# Design review: antibody Fv variants against a CdiI immunity protein

The target was a CdiI immunity protein domain-containing protein from Nitrobacteraceae.

Target sequence: MLVPKEFDHVVQCFYQGSSAEVSSMEEWVALALGYSNKQDQAIVKRFLQELLAQNLTDAELGRIWNDAGADYFFDNIRGVLTLIRDAID

Starting Fv, numbered sequentially along each chain: VH: QVQLVQSGAEVKKPGASVKVSCKGSGYTFTSYAIHWVRQAPGQRLEWIGEILPKLPGARYNQKFKGRVTLTVDISASTAYMELSSLRSEDTAVYYCARDDLSSSALIIWGQGTLVTVSS VL: DVVMTQSPLSLPVTPGEPASISCRSSQSLVHGRRRNALNWYLQKPGQSPQLLIYGVSNRFSGVPDRFSGSGSGTDFTLKISRVEAEDVGVYYCMQSFQNPYTFGQGTKVEIK

A model of the two together, with the target as the first chain:
Amino acid sequence: MLVPKEFDHVVQCFYQGSSAEVSSMEEWVALALGYSNKQDQAIVKRFLQELLAQNLTDAELGRIWNDAGADYFFDNIRGVLTLIRDAID
Amino acid sequence: QVQLVQSGAEVKKPGASVKVSCKGSGYTFTSYAIHWVRQAPGQRLEWIGEILPKLPGARYNQKFKGRVTLTVDISASTAYMELSSLRSEDTAVYYCARDDLSSSALIIWGQGTLVTVSS
Amino acid sequence: DVVMTQSPLSLPVTPGEPASISCRSSQSLVHGRRRNALNWYLQKPGQSPQLLIYGVSNRFSGVPDRFSGSGSGTDFTLKISRVEAEDVGVYYCMQSFQNPYTFGQGTKVEIK
């Protein structure tokens, strides 16, 4: 499954300085997505719909997240990916 | 007053694990990150990682990859650092420190916990 | 990893005299939106480190105005305009610009 560069960009928007600007994971997701236009967000949503429909483990999802250039590790990576998918119109 | 109080000194054998606690008081525990830093005898300070109690999320120095786990117990206002597969070079004073998030400076430091790894 | 290099490593001083400590990073601490996060700490004998300067030049609350920080990019300096006996200890610079955060070797300031 090819990981689109638009997903990598969203992942990289979860960085140390951005965590200081928010008070919830929902707010952090909204801030991170704010750097992408609607066309790019649509690519990310379609990718996440396909990704989360597979029988991938949390460890496999975590590797995809980290390989996208992540700074932060999340125990509930499936929950984070789901929040991102659901935050996109 | 804002304080970070750490658990007491530990003596461990090579291959064992250690879990150091860091209890925060005098502030809203979930509003700030907790960092872990160590200092081997006569050596420079070395950053281990950071944990966000509320968001959640943790970051690790890659040097410790696979051996360190940072956790929090929000109800106890306590952060934990667990280091496994201990070696003699892990002998150090381990500090927890609170940042202010906006400057990423380490503002409040715990008193330190000496971990000695020897056979 | 960003390597932080301090000089001098040992700095004997006479009380009342100025002191200056250099810190250099192996790569620039200024890039795009990232903060220029260079911090200075003092570790007095037998104590935990304490913050002196954050963000290159901002004195932390309660730090005397004889301490000042300056620099940009890769070259940073901590100055003490008049050293006092209570200023002895090991001074560290730290970059909190990128993972892993890294410290300099330390500069031991002592009374001669």

All structures and outcomes below were computed predictions, and none was confirmed by experiment.

## 1. VH Arg59 and Leu101

Changing VH arginine 59 to phenylalanine and VH leucine 101 to tryptophan gave weaker predicted binding than the starting Fv, the initial working design. Arg59, in CDR-H2, had lain against target Gln16, Asp71 and Tyr72, forming a salt bridge with Asp71. Leu101, in CDR-H3, had touched target Ala20 and made a backbone hydrogen bond to Gln16. The variant could not be placed reliably, and neither aromatic substitution could be blamed alone.

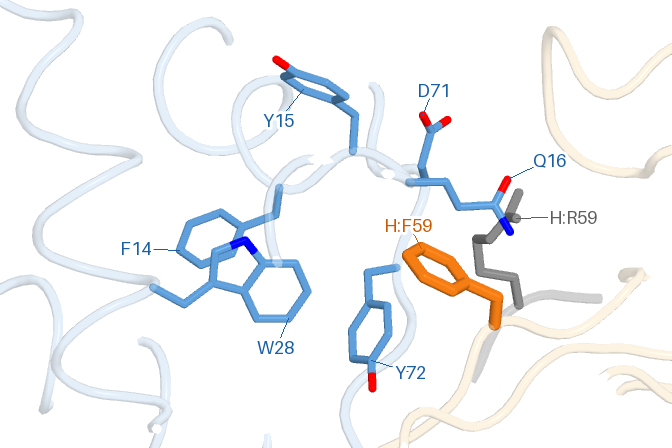
VH arginine 59 (gray) to phenylalanine (orange), with target Gln16, Asp71, Tyr72 and neighbours in blue. Throughout, dashed lines are the polar contacts of just the one model drawn; the description keeps to bonds found in a majority of the models.

## 2. VH Arg59

With VH arginine 59 to tyrosine alone, predicted affinity diminished. The binding geometry was uncertain, but a rigid, neutral ring probably replaced a flexible cation poorly beside target Asp71.

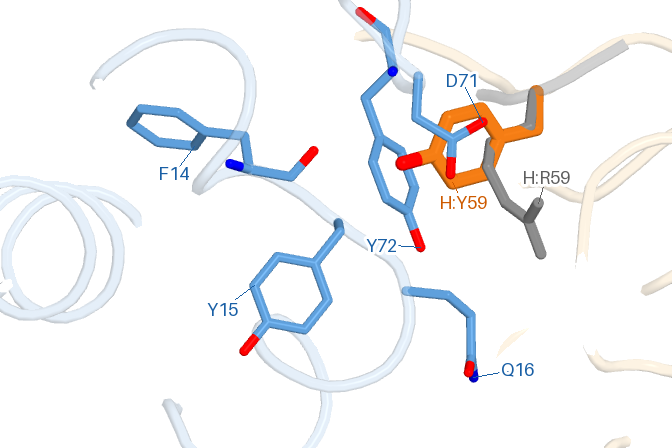
VH arginine 59 to tyrosine, overlaid on the earlier pose near target Gln16, Asp71 and Tyr72.

## 3. VH Ala58

For VH alanine 58 to proline, the prediction was, in a word, worse. Ala58 had shared a main-chain hydrogen bond with target Phe73. Proline lacks an amide hydrogen and restricts the backbone, so it may have disrupted that pairing, although no dependable model emerged.

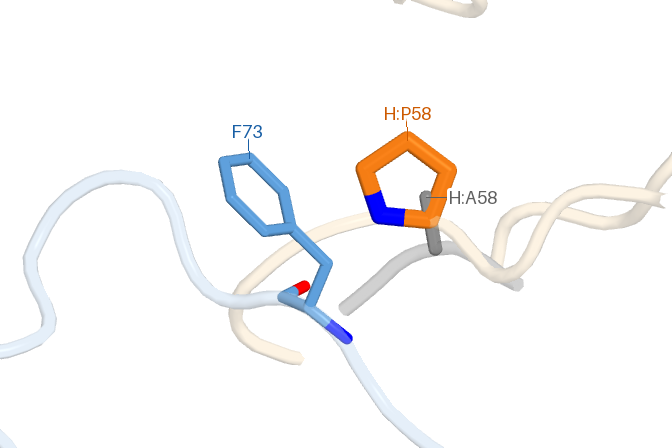
VH alanine 58 to proline, overlaid on the earlier pose beside target Phe73.

## 4. VH Arg59

Predicted binding was impaired by VH arginine 59 to lysine. The new contacts could not be assigned. Positive charge alone seemed insufficient, suggesting that arginine's broad, hydrogen-bonding guanidinium group suited target Gln16, Asp71 and Tyr72.

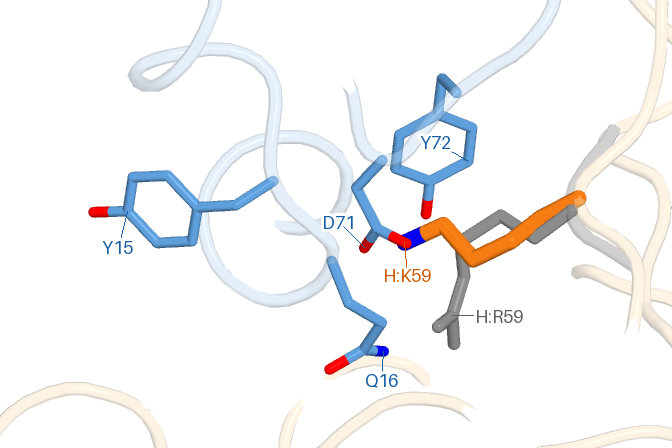
VH arginine 59 to lysine, overlaid on the earlier pose near target Gln16, Asp71 and Tyr72.

## 5. VH Arg59 and VL Arg33

VH arginine 59 to glutamate with VL arginine 33 to lysine yielded an Fv expected to grip less firmly. Arg33 had only grazed target Tyr35. Glutamate could have been repelled by target Asp71, but the complex was too uncertain to show this or separate the substitutions.

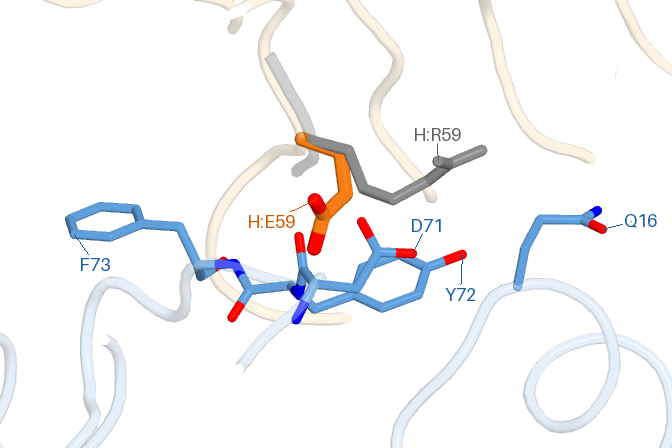
VH arginine 59 to glutamate, overlaid on the earlier pose near target Gln16, Asp71 and Tyr72.

## 6. VL Tyr101

The effect of VL tyrosine 101 to aspartate was a large predicted improvement, and this became the working design. Both residues, in CDR-L3, only brushed target Gln16. Elsewhere, VL Arg33 settled against target Tyr15 and VL Arg34 formed a salt bridge with target Asp71, which lost its salt bridge to VH Arg59 and its hydrogen bond to VL Asn99. The small acidic side chain may have acted indirectly, letting CDR-L1 engage.

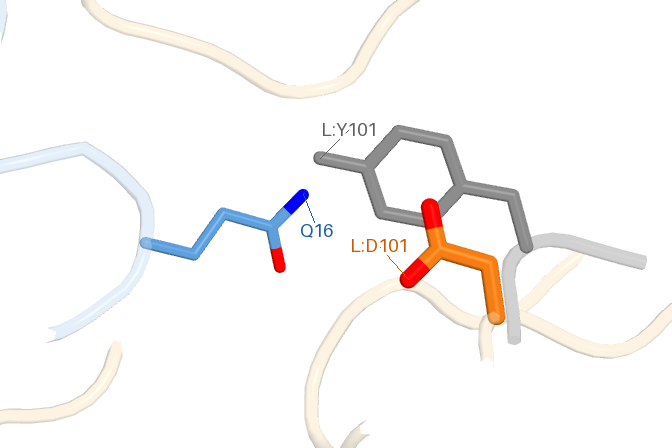
VL tyrosine 101 to aspartate beside target Gln16.

## 7. VH Leu52 and Pro56

With VH leucine 52 to isoleucine and VH proline 56 to isoleucine, modelled binding was weaker than the working design's. Position 52 kept target Tyr72 but lost Trp28, while position 56 exchanged target Met25 and Phe74 for Asp75. Reduced hydrophobic packing plausibly outweighed new hydrogen bonds elsewhere.

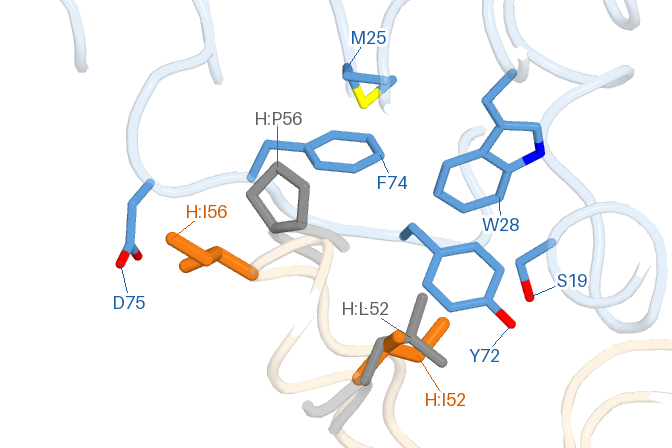
VH leucine 52 and proline 56, each to isoleucine, with target Met25, Trp28, Tyr72, Phe74 and Asp75.

## 8. VH Ala58 and VL Phe97

Predicted affinity improved with VH alanine 58 to threonine and VL phenylalanine 97 to histidine, and both were carried forward. Thr58 preserved the main-chain bond to target Phe73, and VH Arg59 gained a hydrogen bond to target Gln16. Neither residue at VL 97 contacted the target consistently, but the benefit could not be assigned to either substitution.

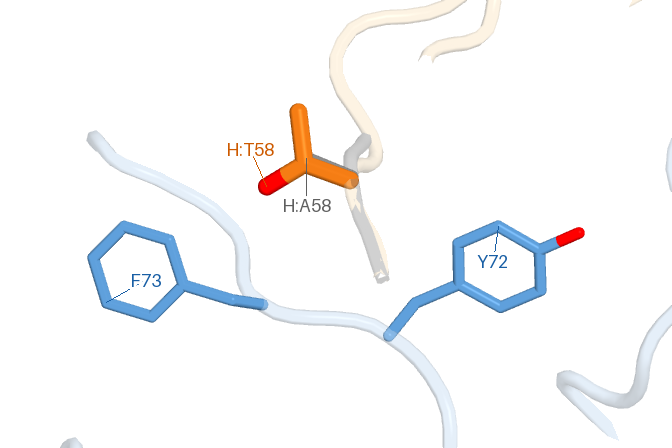
VH alanine 58 to threonine beside target Tyr72 and Phe73.

## 9. VH Leu101 and VL Arg33

VH leucine 101 to asparagine with VL arginine 33 to lysine was predicted to be neutral, and the working design stood. Asn101 still met target Ala20, and Lys33 still lay against target Tyr15. Side chains of similar reach apparently sufficed for both contacts.

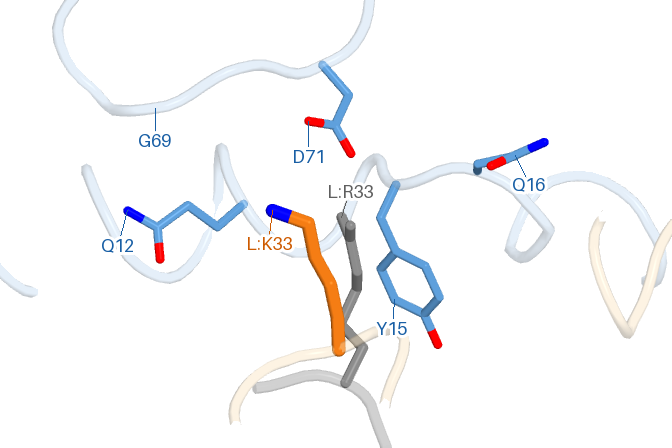
VL arginine 33 to lysine near target Tyr15, Gln16 and Asp71.

## 10. VH Gly57 and VL Arg35

Computed binding was severely impaired by VH glycine 57 to valine with VL arginine 35 to aspartate. Gly57 had skimmed target Tyr72, Phe73 and Phe74. Valine pressed against Trp28, Tyr72 and Phe74, while VH Glu50 lost its hydrogen bond to Tyr72 and VH Leu52 lost Trp28, suggesting crowding. VL 35 had no persistent contact before or after, though its charge reversal may have contributed.

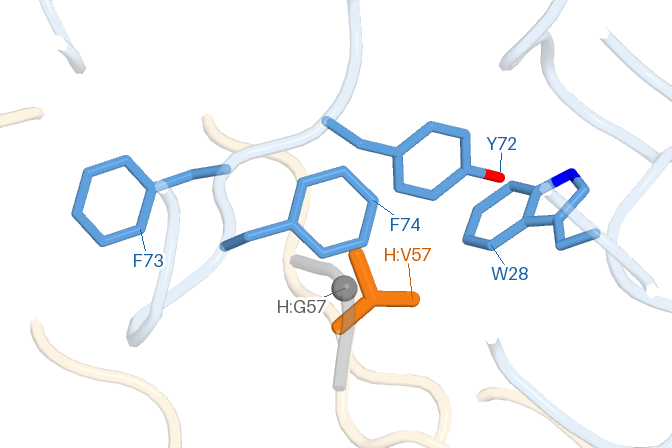
VH glycine 57 to valine among target Trp28, Tyr72, Phe73 and Phe74.

## 11. VH Pro56

VH proline 56 to lysine yielded an Fv predicted to hold the target more firmly, and it became the working design. Proline had rested on target Met25 and Phe74, whereas lysine only grazed Phe73 and Phe74. VH Leu55 picked up Met25, perhaps because removing the proline ring let the loop adjust.

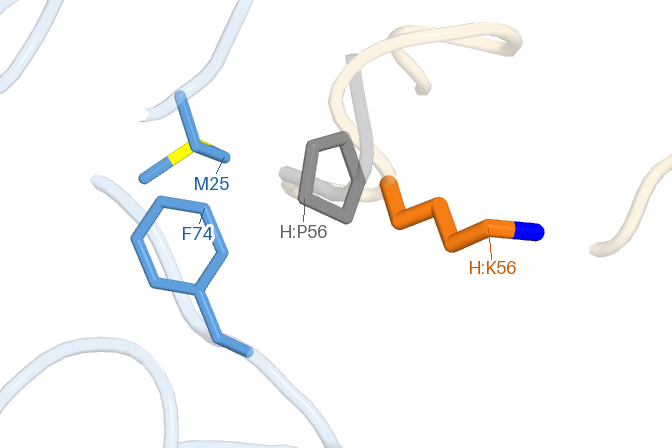
VH proline 56 to lysine near target Met25 and Phe74.

## 12. VH Gly57

On its own, VH glycine 57 to valine greatly reduced predicted engagement. Valine again lodged against target Trp28, Tyr72 and Phe74. VH Leu52 lost Trp28, and VH Leu55 lost target Ser19 and Met25. The branched side chain apparently gained its contacts at its neighbours' expense.

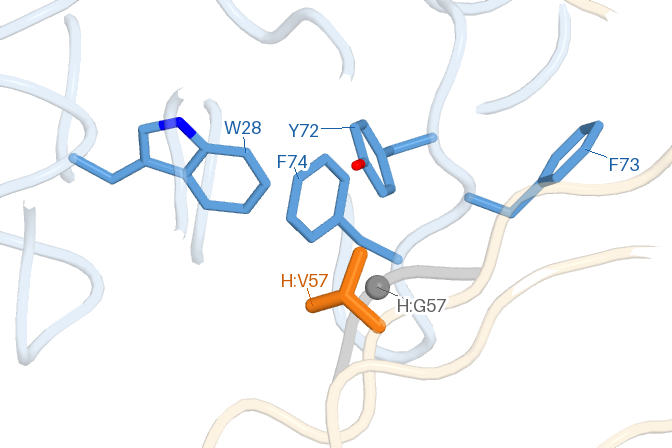
VH glycine 57 to valine with target Trp28, Tyr72, Phe73 and Phe74.

## 13. VH Lys54 and VL Asn99

With VH lysine 54 to arginine and VL asparagine 99 to phenylalanine, predicted binding was far weaker. Arg54 made fuller contact with target Ser23, but Phe99 gave up a light touch on target Asp71. VL Arg33 lost target Tyr35, and VL Ser96 lost its backbone hydrogen bond to target Gln16. The bulky ring may have disturbed the VL loops, though neither substitution was tested alone.

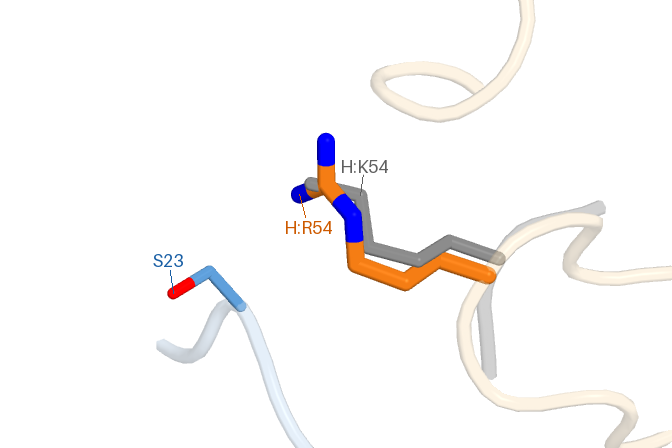
VH lysine 54 to arginine beside target Ser23.

## 14. VH Arg59 and VL Gln98

Expected affinity fell with VH arginine 59 to serine and VL glutamine 98 to leucine. Serine touched target Tyr72 and hydrogen-bonded to the Asp71 backbone, but no longer reached Gln16. VL 98 lost its slight contact with Gln16, and VL Ser96 its bond to it. The loosened hold on this target glutamine was a likely cause.

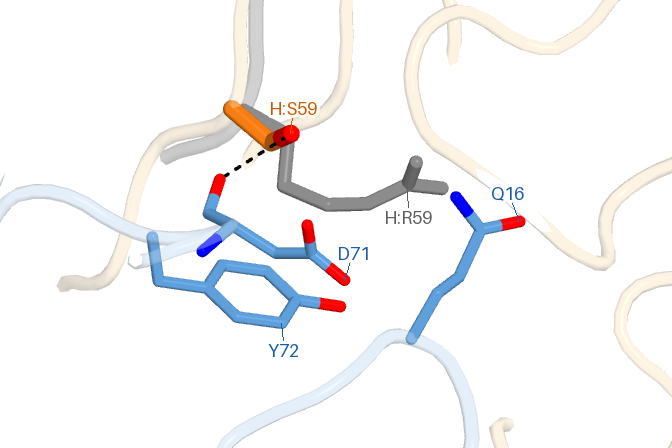
VH arginine 59 to serine with target Gln16, Asp71 and Tyr72.

## 15. VH Gly57

VH glycine 57 to serine came out worse in the prediction. Serine rested against target Phe74 with no losses elsewhere, so the contacts did not explain the decline. Taken with valine, it suggested that this position needed glycine's small size or backbone freedom.

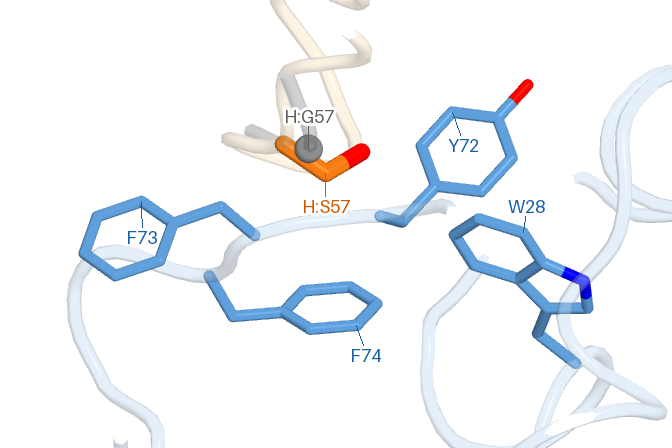
VH glycine 57 to serine among target Trp28, Tyr72, Phe73 and Phe74.

## 16. VL Arg34

Modelled binding was preserved under VL arginine 34 to serine, which was not carried forward. Arginine had leaned on target Tyr15, whereas serine only brushed Tyr15 and Gly17, and VH Leu55 lost target Ser19. A long cation seemed dispensable here.

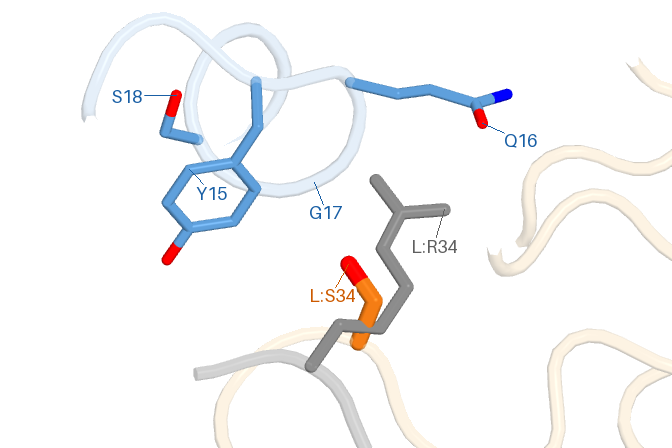
VL arginine 34 to serine near target Tyr15 and Gly17.

## 17. VH Leu52

VH leucine 52 to valine produced a looser predicted grip. Leucine had spanned target Trp28 and Tyr72, while valine scarcely reached Ser19 and Tyr72, and VH Leu55 lost target Met25. Like isoleucine, valine branches close to the backbone, a shape that seemed ill suited to reaching Trp28.

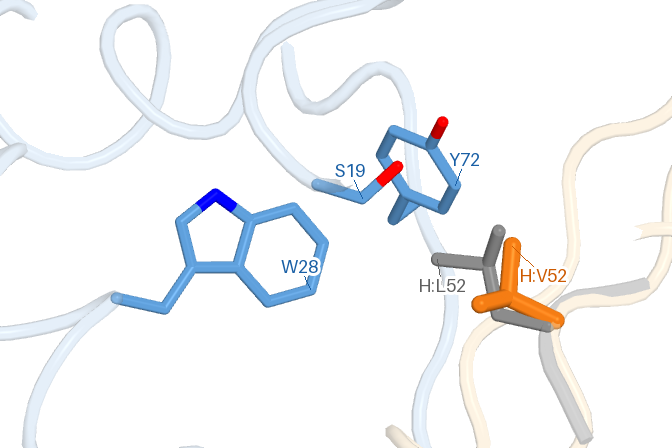
VH leucine 52 to valine with target Ser19, Trp28 and Tyr72.

## The resulting Fv and the target's preferences

Design 11 ranked best, with predicted binding far better than the starting Fv's and an interface modelled with moderate confidence. It carried VH alanine 58 to threonine, VH proline 56 to lysine, VL phenylalanine 97 to histidine and VL tyrosine 101 to aspartate.

Final Fv: VH: QVQLVQSGAEVKKPGASVKVSCKGSGYTFTSYAIHWVRQAPGQRLEWIGEILPKLKGTRYNQKFKGRVTLTVDISASTAYMELSSLRSEDTAVYYCARDDLSSSALIIWGQGTLVTVSS VL: DVVMTQSPLSLPVTPGEPASISCRSSQSLVHGRRRNALNWYLQKPGQSPQLLIYGVSNRFSGVPDRFSGSGSGTDFTLKISRVEAEDVGVYYCMQSHQNPDTFGQGTKVEIK

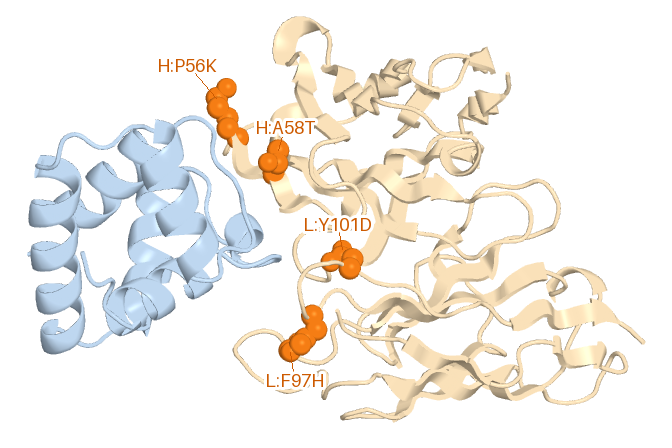
The final complex, with the target pale blue, the Fv pale orange and the substituted side chains as orange spheres.

The predictions favored an interface carried by CDR-H2. In VH, that meant Glu50 hydrogen-bonding to target Tyr72, leucines at 52 and 55 covering target Trp28, and lysine over proline at 56. It also meant glycine at 57, a backbone at 58 able to pair with target Phe73, and arginine at 59 spanning target Gln16, Asp71 and Tyr72.

In VL, they favored aspartate over tyrosine at 101, with the Ser96 backbone bonded to target Gln16. VL 33, VL 34 and VH 101 appeared more tolerant. The models argued against any added bulk at VH 57, beta-branching at VH 52, proline at VH 58 and replacement of VH Arg59.